# Side-chain replacements in a minibinder against rubredoxin

The target was rubredoxin from Pseudomonadota.

Target sequence: MAGADLSNGFEGFEGSYLGNRDVLRPGSRLECKICWWVYDPALGDPQWQIAPGTPFADLPAHWRCPNCDCESDQFLLLPAEES

Starting binder sequence: QLFGMLARKVAREMRDMKRDTLELVPRLRRELKRQGYSSKYIKDVITAIMHPKRERVMRMIERARTPRDLRAVVREIRRARRNMEREVDAVLAQ

Folding the sequences together gives this model.
Amino acid sequence: MAGADLSNGFEGFEGSYLGNRDVLRPGSRLECKICWWVYDPALGDPQWQIAPGTPFADLPAHWRCPNCDCESDQFLLLPAEES
Amino acid sequence: QLFGMLARKVAREMRDMKRDTLELVPRLRRELKRQGYSSKYIKDVITAIMHPKRERVMRMIERARTPRDLRAVVREIRRARRNMEREVDAVLAQ
Repeated sequence: MAGADLSNGFEGFEGSYLGNRDVLRPGSRLECKICWWVYDPALGDPQWQIAPGTPFADLPAHWRCPNCDCESDQFLLLPAEES
Repeated sequence: QLFGMLARKVAREMRDMKRDTLELVPRLRRELKRQGYSSKYIKDVITAIMHPKRERVMRMIERARTPRDLRAVVREIRRARRNMEREVDAVLAQ
């Protein structure tokens, strides 16, 4: 049977390649691979004083997941939302 | 059709597992901080409880090809959710 559908998995896991900042876009959402907390640029991160509209790539180098304190290289890219 | 129905069931179970984790982690973090544990220790405990379970589930999803595979994923998600709750409760009871 067509392996492409199975190899892509479910919507929340498609395109989730580790740590490759070259594929990031300003609106990319990323998910912590430890605790599933999502960085959404539209919301920013008030705990870290990160304003709405801040791309993941622009986060401070020392930024950590506000939920579990893991480093930014532990985040997975989420697929783009379609309308 | 059966595969699509099970895939939706897997998606629902995954959303529930995510919700459980987002609720359990702050509780665990808050209580361990109150007990005086270091930030490093707290991060290590959270990672030890959550990451292996998520990795196993994600690997099973990536490899799933048949309805039998998806049923196994559902069972593993449910097991992971029970074990996350149990392990957090055990840490908090100390």

All structures and outcomes described here were computed predictions rather than measurements, and real binding may differ.

## The target's W36, I34 and C68 surfaces

M14L+H51L in the binder was predicted to strengthen binding greatly over the starting design. On the binder's first helix, L14 rested against the target's W36, as methionine had. On the second, L51 took over histidine's contacts with the target's K33 and I34. Since the partners were unchanged, the gain may have come from chemistry: leucine is less flexible than methionine and less polar than histidine, which suits hydrophobic neighbors. Neither replacement could be credited alone, and both were carried forward in the current lead.

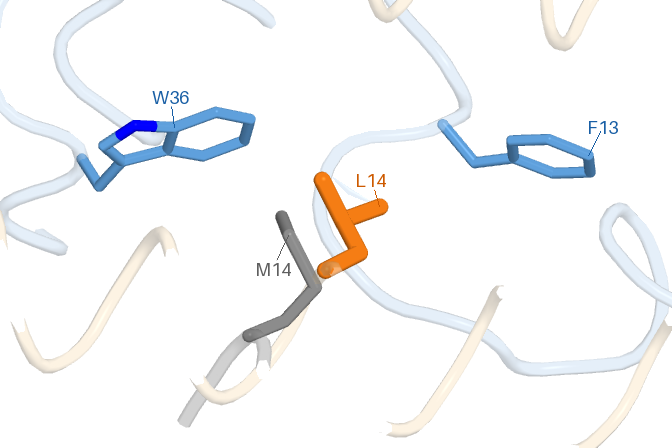
M14L is shown near the target's F13 and W36, with the old side chain in gray, the new one in orange and target residues in blue. Throughout, dashed lines are the polar contacts of just the one model drawn; only those that persist from model to model count as bonds in the text.

The K43L variant was a stronger predicted binder than the current lead. Lysine on the binder's second helix had placed a positive charge near the target's R64, which is also positive. Leucine lay against the target's C68, D69 and C70 instead. Relief of repulsion and a better fit to this loop probably outweighed the contacts that the binder's M50 and L51 lost with the target's I34. K43L joined the current lead.

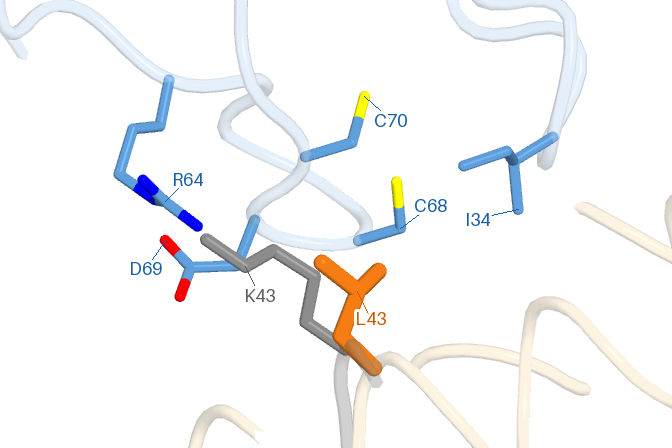
K43L is shown with the target's I34, R64, C68, D69 and C70.

With T47F in place, modelled binding was much weaker than for the current lead. Threonine on the second helix had only grazed the target's I34, whereas phenylalanine pressed against it, and the binder's I46 gained contact with the target's C68. These added contacts did not explain the loss, and T47 was retained.

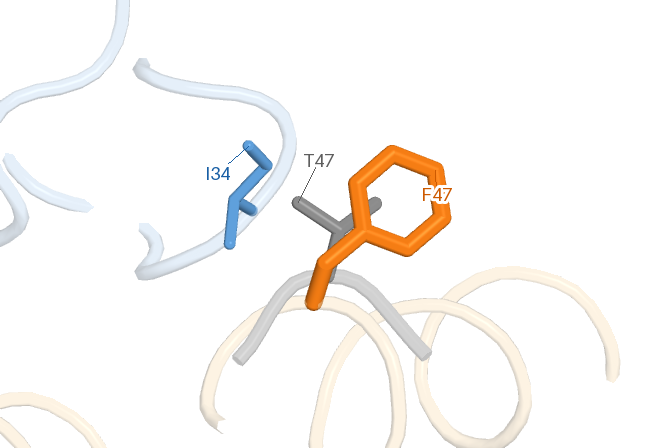
T47F is shown beside the target's I34.

V10Y+M50L was predicted to weaken binding. The binder's V10, on the first helix, had no steady partner in the current lead, while tyrosine reached the target's F10. On the second helix, L50 met the target's I34 and C35, where methionine had merely brushed I34. The binder's F3 also gained contact with the target's L6. Again, more contact did not mean a better design, and the pair was set aside.

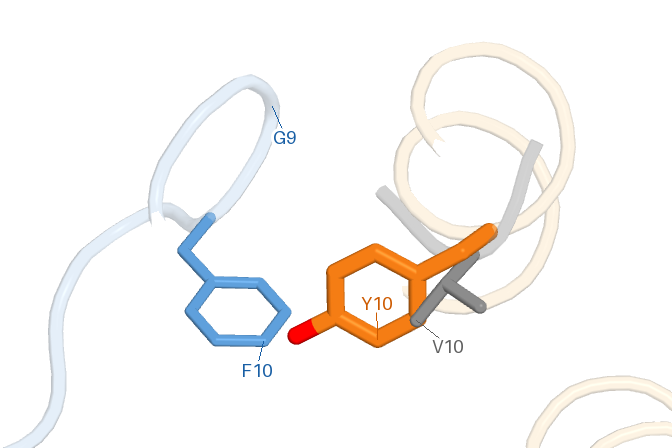
V10Y is shown near the target's G9 and F10, with the old binder laid onto the new pose.

## The target's E31 and the neighboring loops

The R54W variant was expected to be a much weaker binder than the current lead. Arginine on the second helix had formed a salt bridge with the target's E31, donated a hydrogen bond to the backbone of C32, and lain along K33 and W36. Tryptophan kept only the W36 contact. The binder shifted, its L14 left the target's W36, and its R29 lost a hydrogen bond to the backbone of the target's N67. A bulky ring appeared to be a poor exchange for those polar interactions, and R54 stayed.

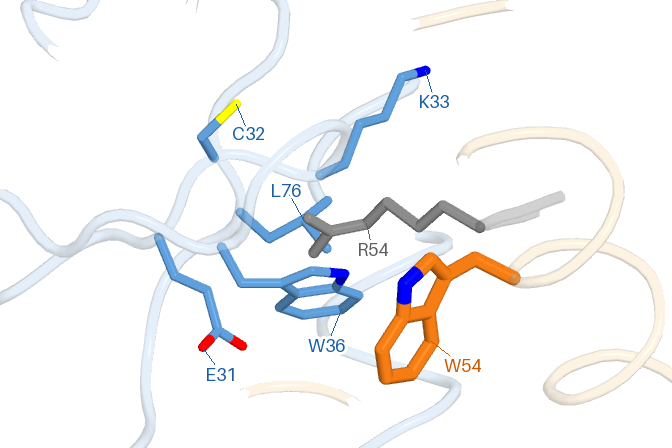
R54W is shown with the target's E31, C32, K33, W36 and L76.

With A11L+L43W in place, predicted binding fell far below that of the current lead. Position 11, on the binder's first helix, made no steady target contact with either side chain. At position 43, tryptophan touched only the target's C70, whereas leucine had spanned C68, D69 and C70. The ring may have been too large to follow this loop, although an effect of A11L could not be excluded. Neither was kept.

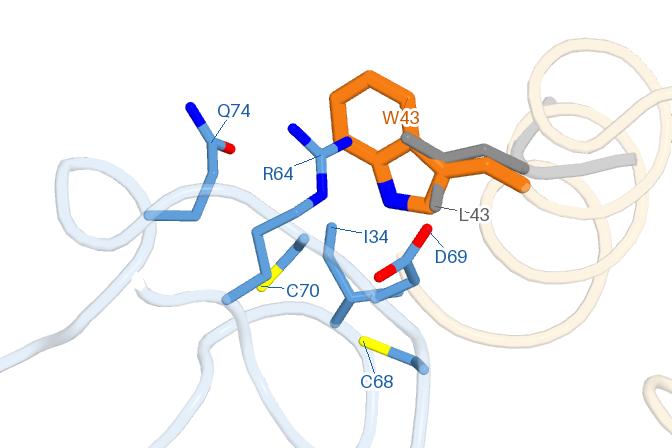
L43W is shown with the target's I34, R64, C68, D69, C70 and Q74.

## The target's aromatic residues and their surroundings

T21L+V57Y weakened computed binding considerably. The binder's T21, on the first helix, had fitted against the target's C35 and W36, but leucine retained only W36. Position 57, on the second helix, had no stable partner before or after. Although new contacts formed elsewhere, the binder's L14 parted from the target's W36, and its V25 from the target's N67 and C68. Crowding at position 21 was a plausible but unisolated cause, and both replacements were dropped.

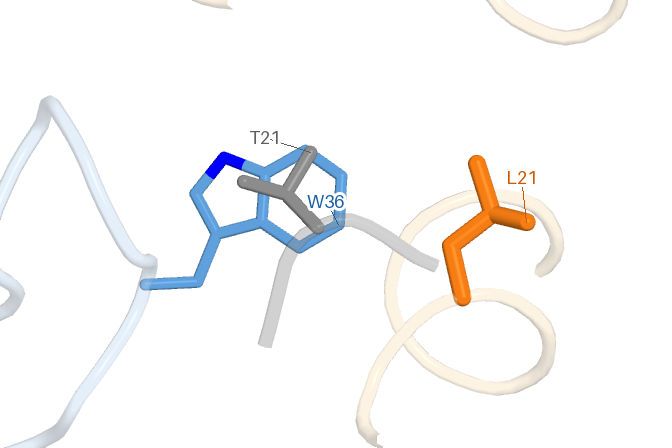
T21L is shown beside the target's W36, with the old binder superimposed on the new pose.

The E62R variant was about equal to the current lead in predicted binding. Glutamate, late in the second helix, had leaned on the target's F10, while arginine only skimmed the target's E14. Elsewhere, the binder's R29 gained a salt bridge with the target's D69. Tolerance of a charge reversal suggested that little depended on the charge at position 62. The replacement was not adopted.

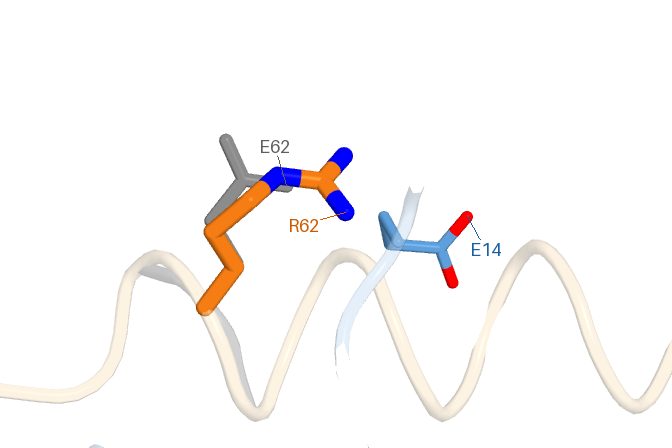
E62R is shown near the target's E14, with the old binder laid onto the new pose.

With L22N+A64L in place, binding was expected to be much weaker than for the current lead. The binder's L22, on the first helix, had rested on the target's W37. Polar asparagine made only glancing contact with that ring and with the target's C35, W36 and N67. L64, in a binder loop, reached the target's F10, where alanine had lacked a steady partner. The pose shifted, and the binder's T21 lost the target's W36. Poorer hydrophobic cover for W37 offered a likely explanation, though the replacements were not separated. Both were discarded.

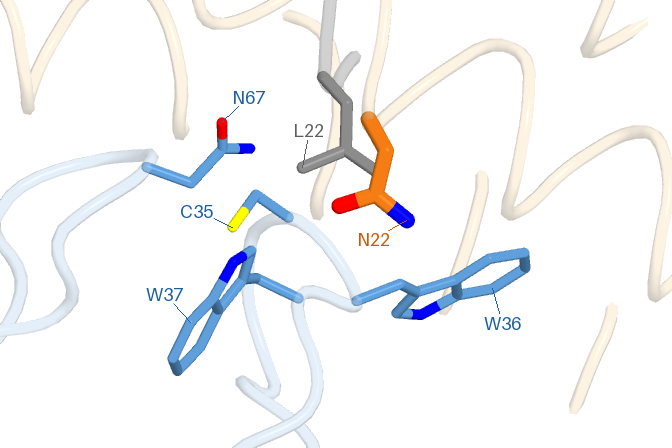
L22N is shown with the target's C35, W36, W37 and N67.

T21K in the binder was predicted to weaken binding sharply. Lysine preserved threonine's contacts with the target's C35 and W36 and added a hydrogen bond to the backbone of I34. However, the binder's R54 lost its hydrogen bond to the target's C32. Together with the earlier variant containing T21L, this suggested that a larger side chain here disturbed neighboring contacts. T21 remained.

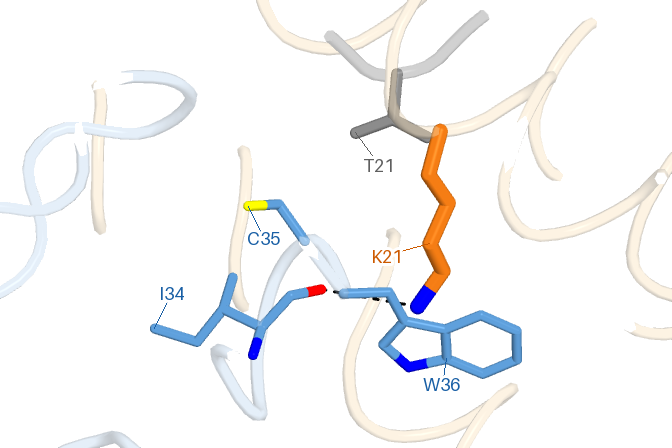
T21K is shown with the target's I34, C35 and W36.

The T47Y variant was a far weaker modelled binder than the current lead. Like phenylalanine, tyrosine turned a marginal contact with the target's I34 into a fuller one. This time the binder moved, separating its V25 from the target's N67 and its L43 from the target's C68. The two aromatic replacements together implied that a large ring was hard to accommodate at position 47, and threonine was kept.

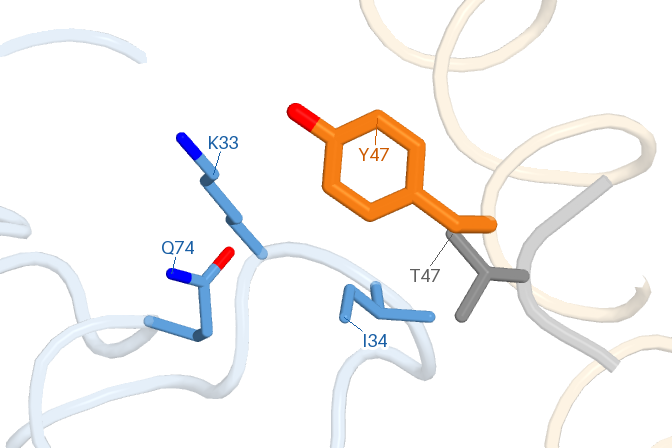
T47Y is shown with the target's K33, I34 and Q74.

## The salt bridges to the target's E31

With R54D in place, predicted binding was weaker than for the current lead. Aspartate touched the target's W36 in a shifted pose but lost arginine's salt bridge to E31, hydrogen bond to C32 and contact with K33. A short, negative side chain can neither pair with glutamate nor donate that hydrogen bond, which probably contributed to the decline. It was not carried forward.

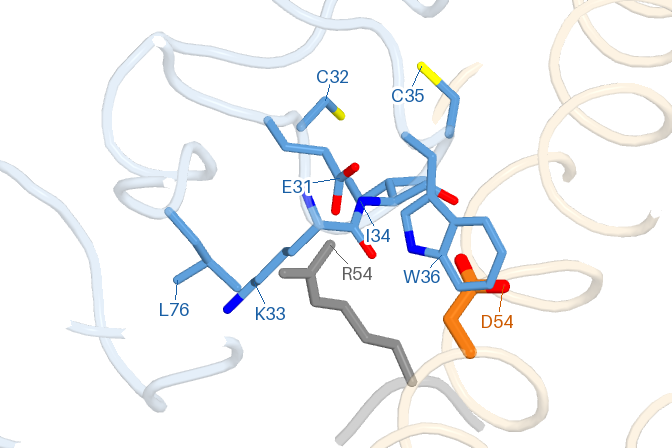
R54D is shown with the target's E31, C32, K33, I34, C35, W36 and L76.

R54Y in the binder also weakened computed binding. Tyrosine lay against the target's F13 and W36 but gave up arginine's links to E31, C32 and K33. As with R54W, the pose changed and the binder's L14 left the target's W36, although the penalty was smaller. The added aromatic contact apparently did not repay the lost polar interactions, so arginine stayed.

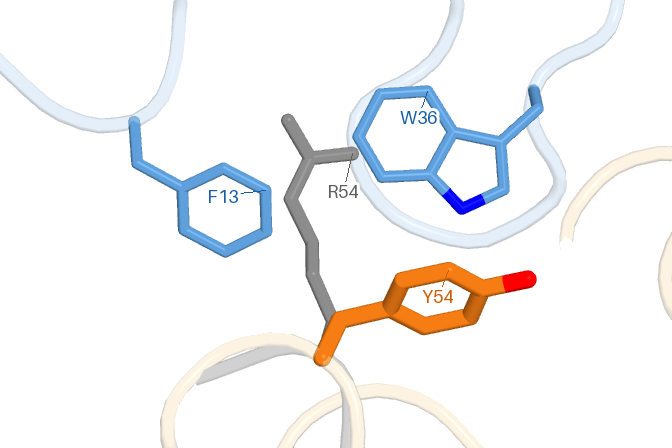
R54Y is shown near the target's F13 and W36, with the old binder superimposed on the new pose.

The K18Y variant was predicted to bind much more weakly than the current lead. Lysine on the first helix had supplied the other salt bridge to the target's E31 while lying against W36. Tyrosine spread over the target's W36, W37 and V38 but offered no charge. The pose shifted, and the binder's R54 lost its hydrogen bond to the target's C32. Charge pairing seemed more valuable here than broader contact, and K18 was retained.

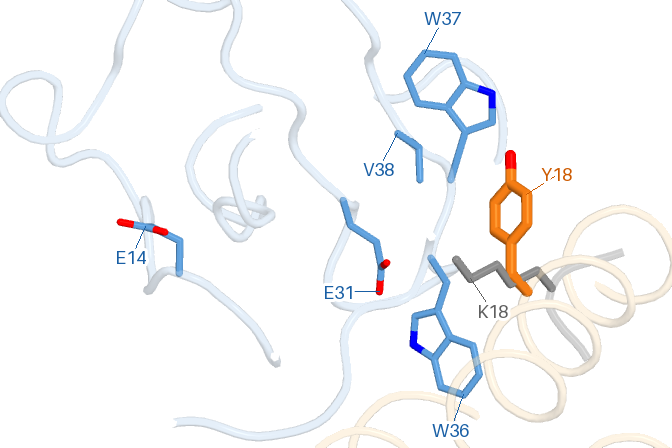
K18Y is shown with the target's E14, E31, W36, W37 and V38.

## The target's F10 patch and loop backbones

With V10Y+I61M in place, expected binding was about the same as for the current lead. Tyrosine again reached the target's F10, which valine had not steadily touched. On the second helix, methionine kept isoleucine's contact with the target's F10 but lost F13. The result hinted that M50L had been the liability in V10Y+M50L, although V10Y and I61M might instead have offset each other. The current lead was unchanged.

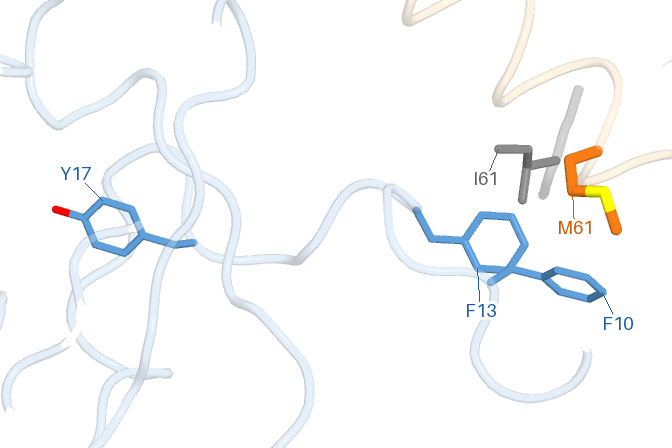
I61M is shown with the target's F10, F13 and Y17.

V25Q in the binder was predicted to weaken binding severely. Valine on the first helix had nestled against the target's N67 and C68. The glutamine variant could not be placed reliably on the target, so its contacts could not be interpreted. The site may have preferred a compact, nonpolar side chain, and V25 was kept.

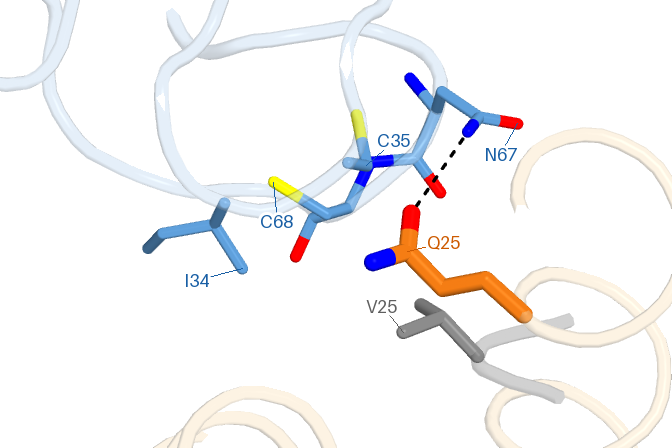
V25Q is shown with the target's I34, C35, N67 and C68.

The R54H+E62R variant roughly matched the current lead in modelled binding. In a shifted pose, histidine lost arginine's links to the target's E31, C32 and K33, but hydrogen-bonded to the backbone of I34 and touched C35 and W36. The binder's R62 met the target's F10, as glutamate had. Because E62R alone had changed little, histidine's backbone bond may have compensated for the lost interactions. Tryptophan, aspartate and tyrosine had made no such bond. The pair was not adopted.

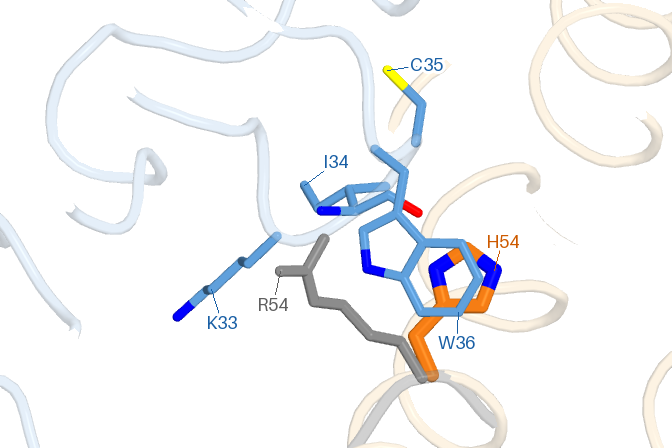
R54H is shown near the target's K33, I34, C35 and W36, with the old binder laid onto the new pose.

With R29K+R54Y in place, predicted binding was far weaker than for the current lead. The binder's R29, on the first helix, had hydrogen-bonded to the backbone of the target's N67 and touched C68, whereas lysine bonded to the backbone of P66. The pose shifted, the binder's Y54 held only the target's W36, and its L14 and L51 lost their contacts. R54Y alone had cost less, suggesting that R29K added harm, at least in this combination. Neither was kept.

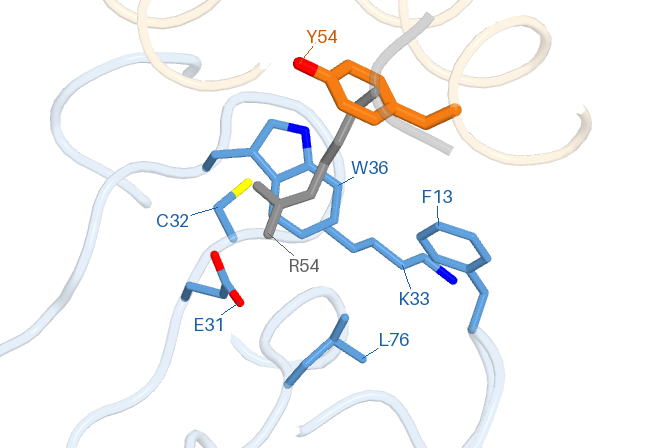
R54Y is shown with the target's F13, E31, C32, K33, W36 and L76.

## The interface as a whole

The best design of the series carried M14L+K43L+H51L. It was predicted to bind far more strongly than the starting design, and its interface was modelled with confidence.

Final binder sequence: QLFGMLARKVARELRDMKRDTLELVPRLRRELKRQGYSSKYILDVITAIMLPKRERVMRMIERARTPRDLRAVVREIRRARRNMEREVDAVLAQ

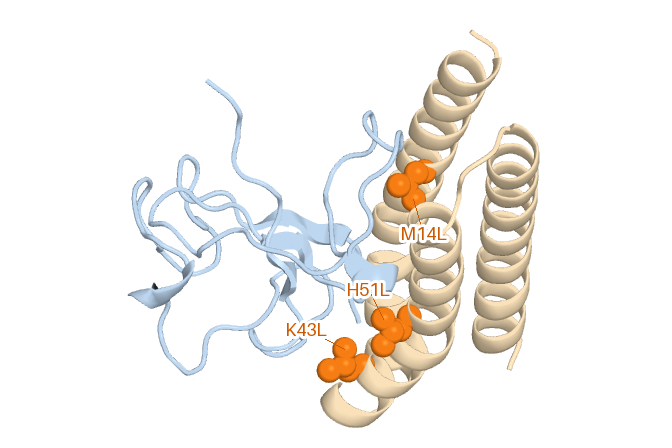
The whole final complex is shown with the target in pale blue, the binder in pale orange and the side chains that differ from the start as orange spheres.

The predictions favored medium-sized hydrophobic side chains on the binder: L14 against the target's W36, L22 against W37 and L51 against K33, although each was changed only as part of a pair. Along the target's loop from N67 to C70, they favored a compact V25, an R29 able to bond to the backbone, and an uncharged L43 in place of a lysine near the target's R64.

The target's E31 was best served by the binder's positively charged K18 and R54. At position 54, a hydrogen bond to the target's backbone appeared especially useful, since histidine, which made one in the presence of E62R, was the only alternative to hold level. Binder positions 61 and 62, facing the target's F10, seemed more tolerant.

The predictions argued against enlarging the binder's T21, placing aromatic rings at position 47, putting tyrosine at 18, or using tryptophan, tyrosine or aspartate at 54. They also disfavored glutamine at 25 and, on the evidence of paired replacements, asparagine at 22 and tryptophan at 43. Overall, they favored modestly sized nonpolar side chains around well-placed polar anchors over extra bulk that merely touched more of the target.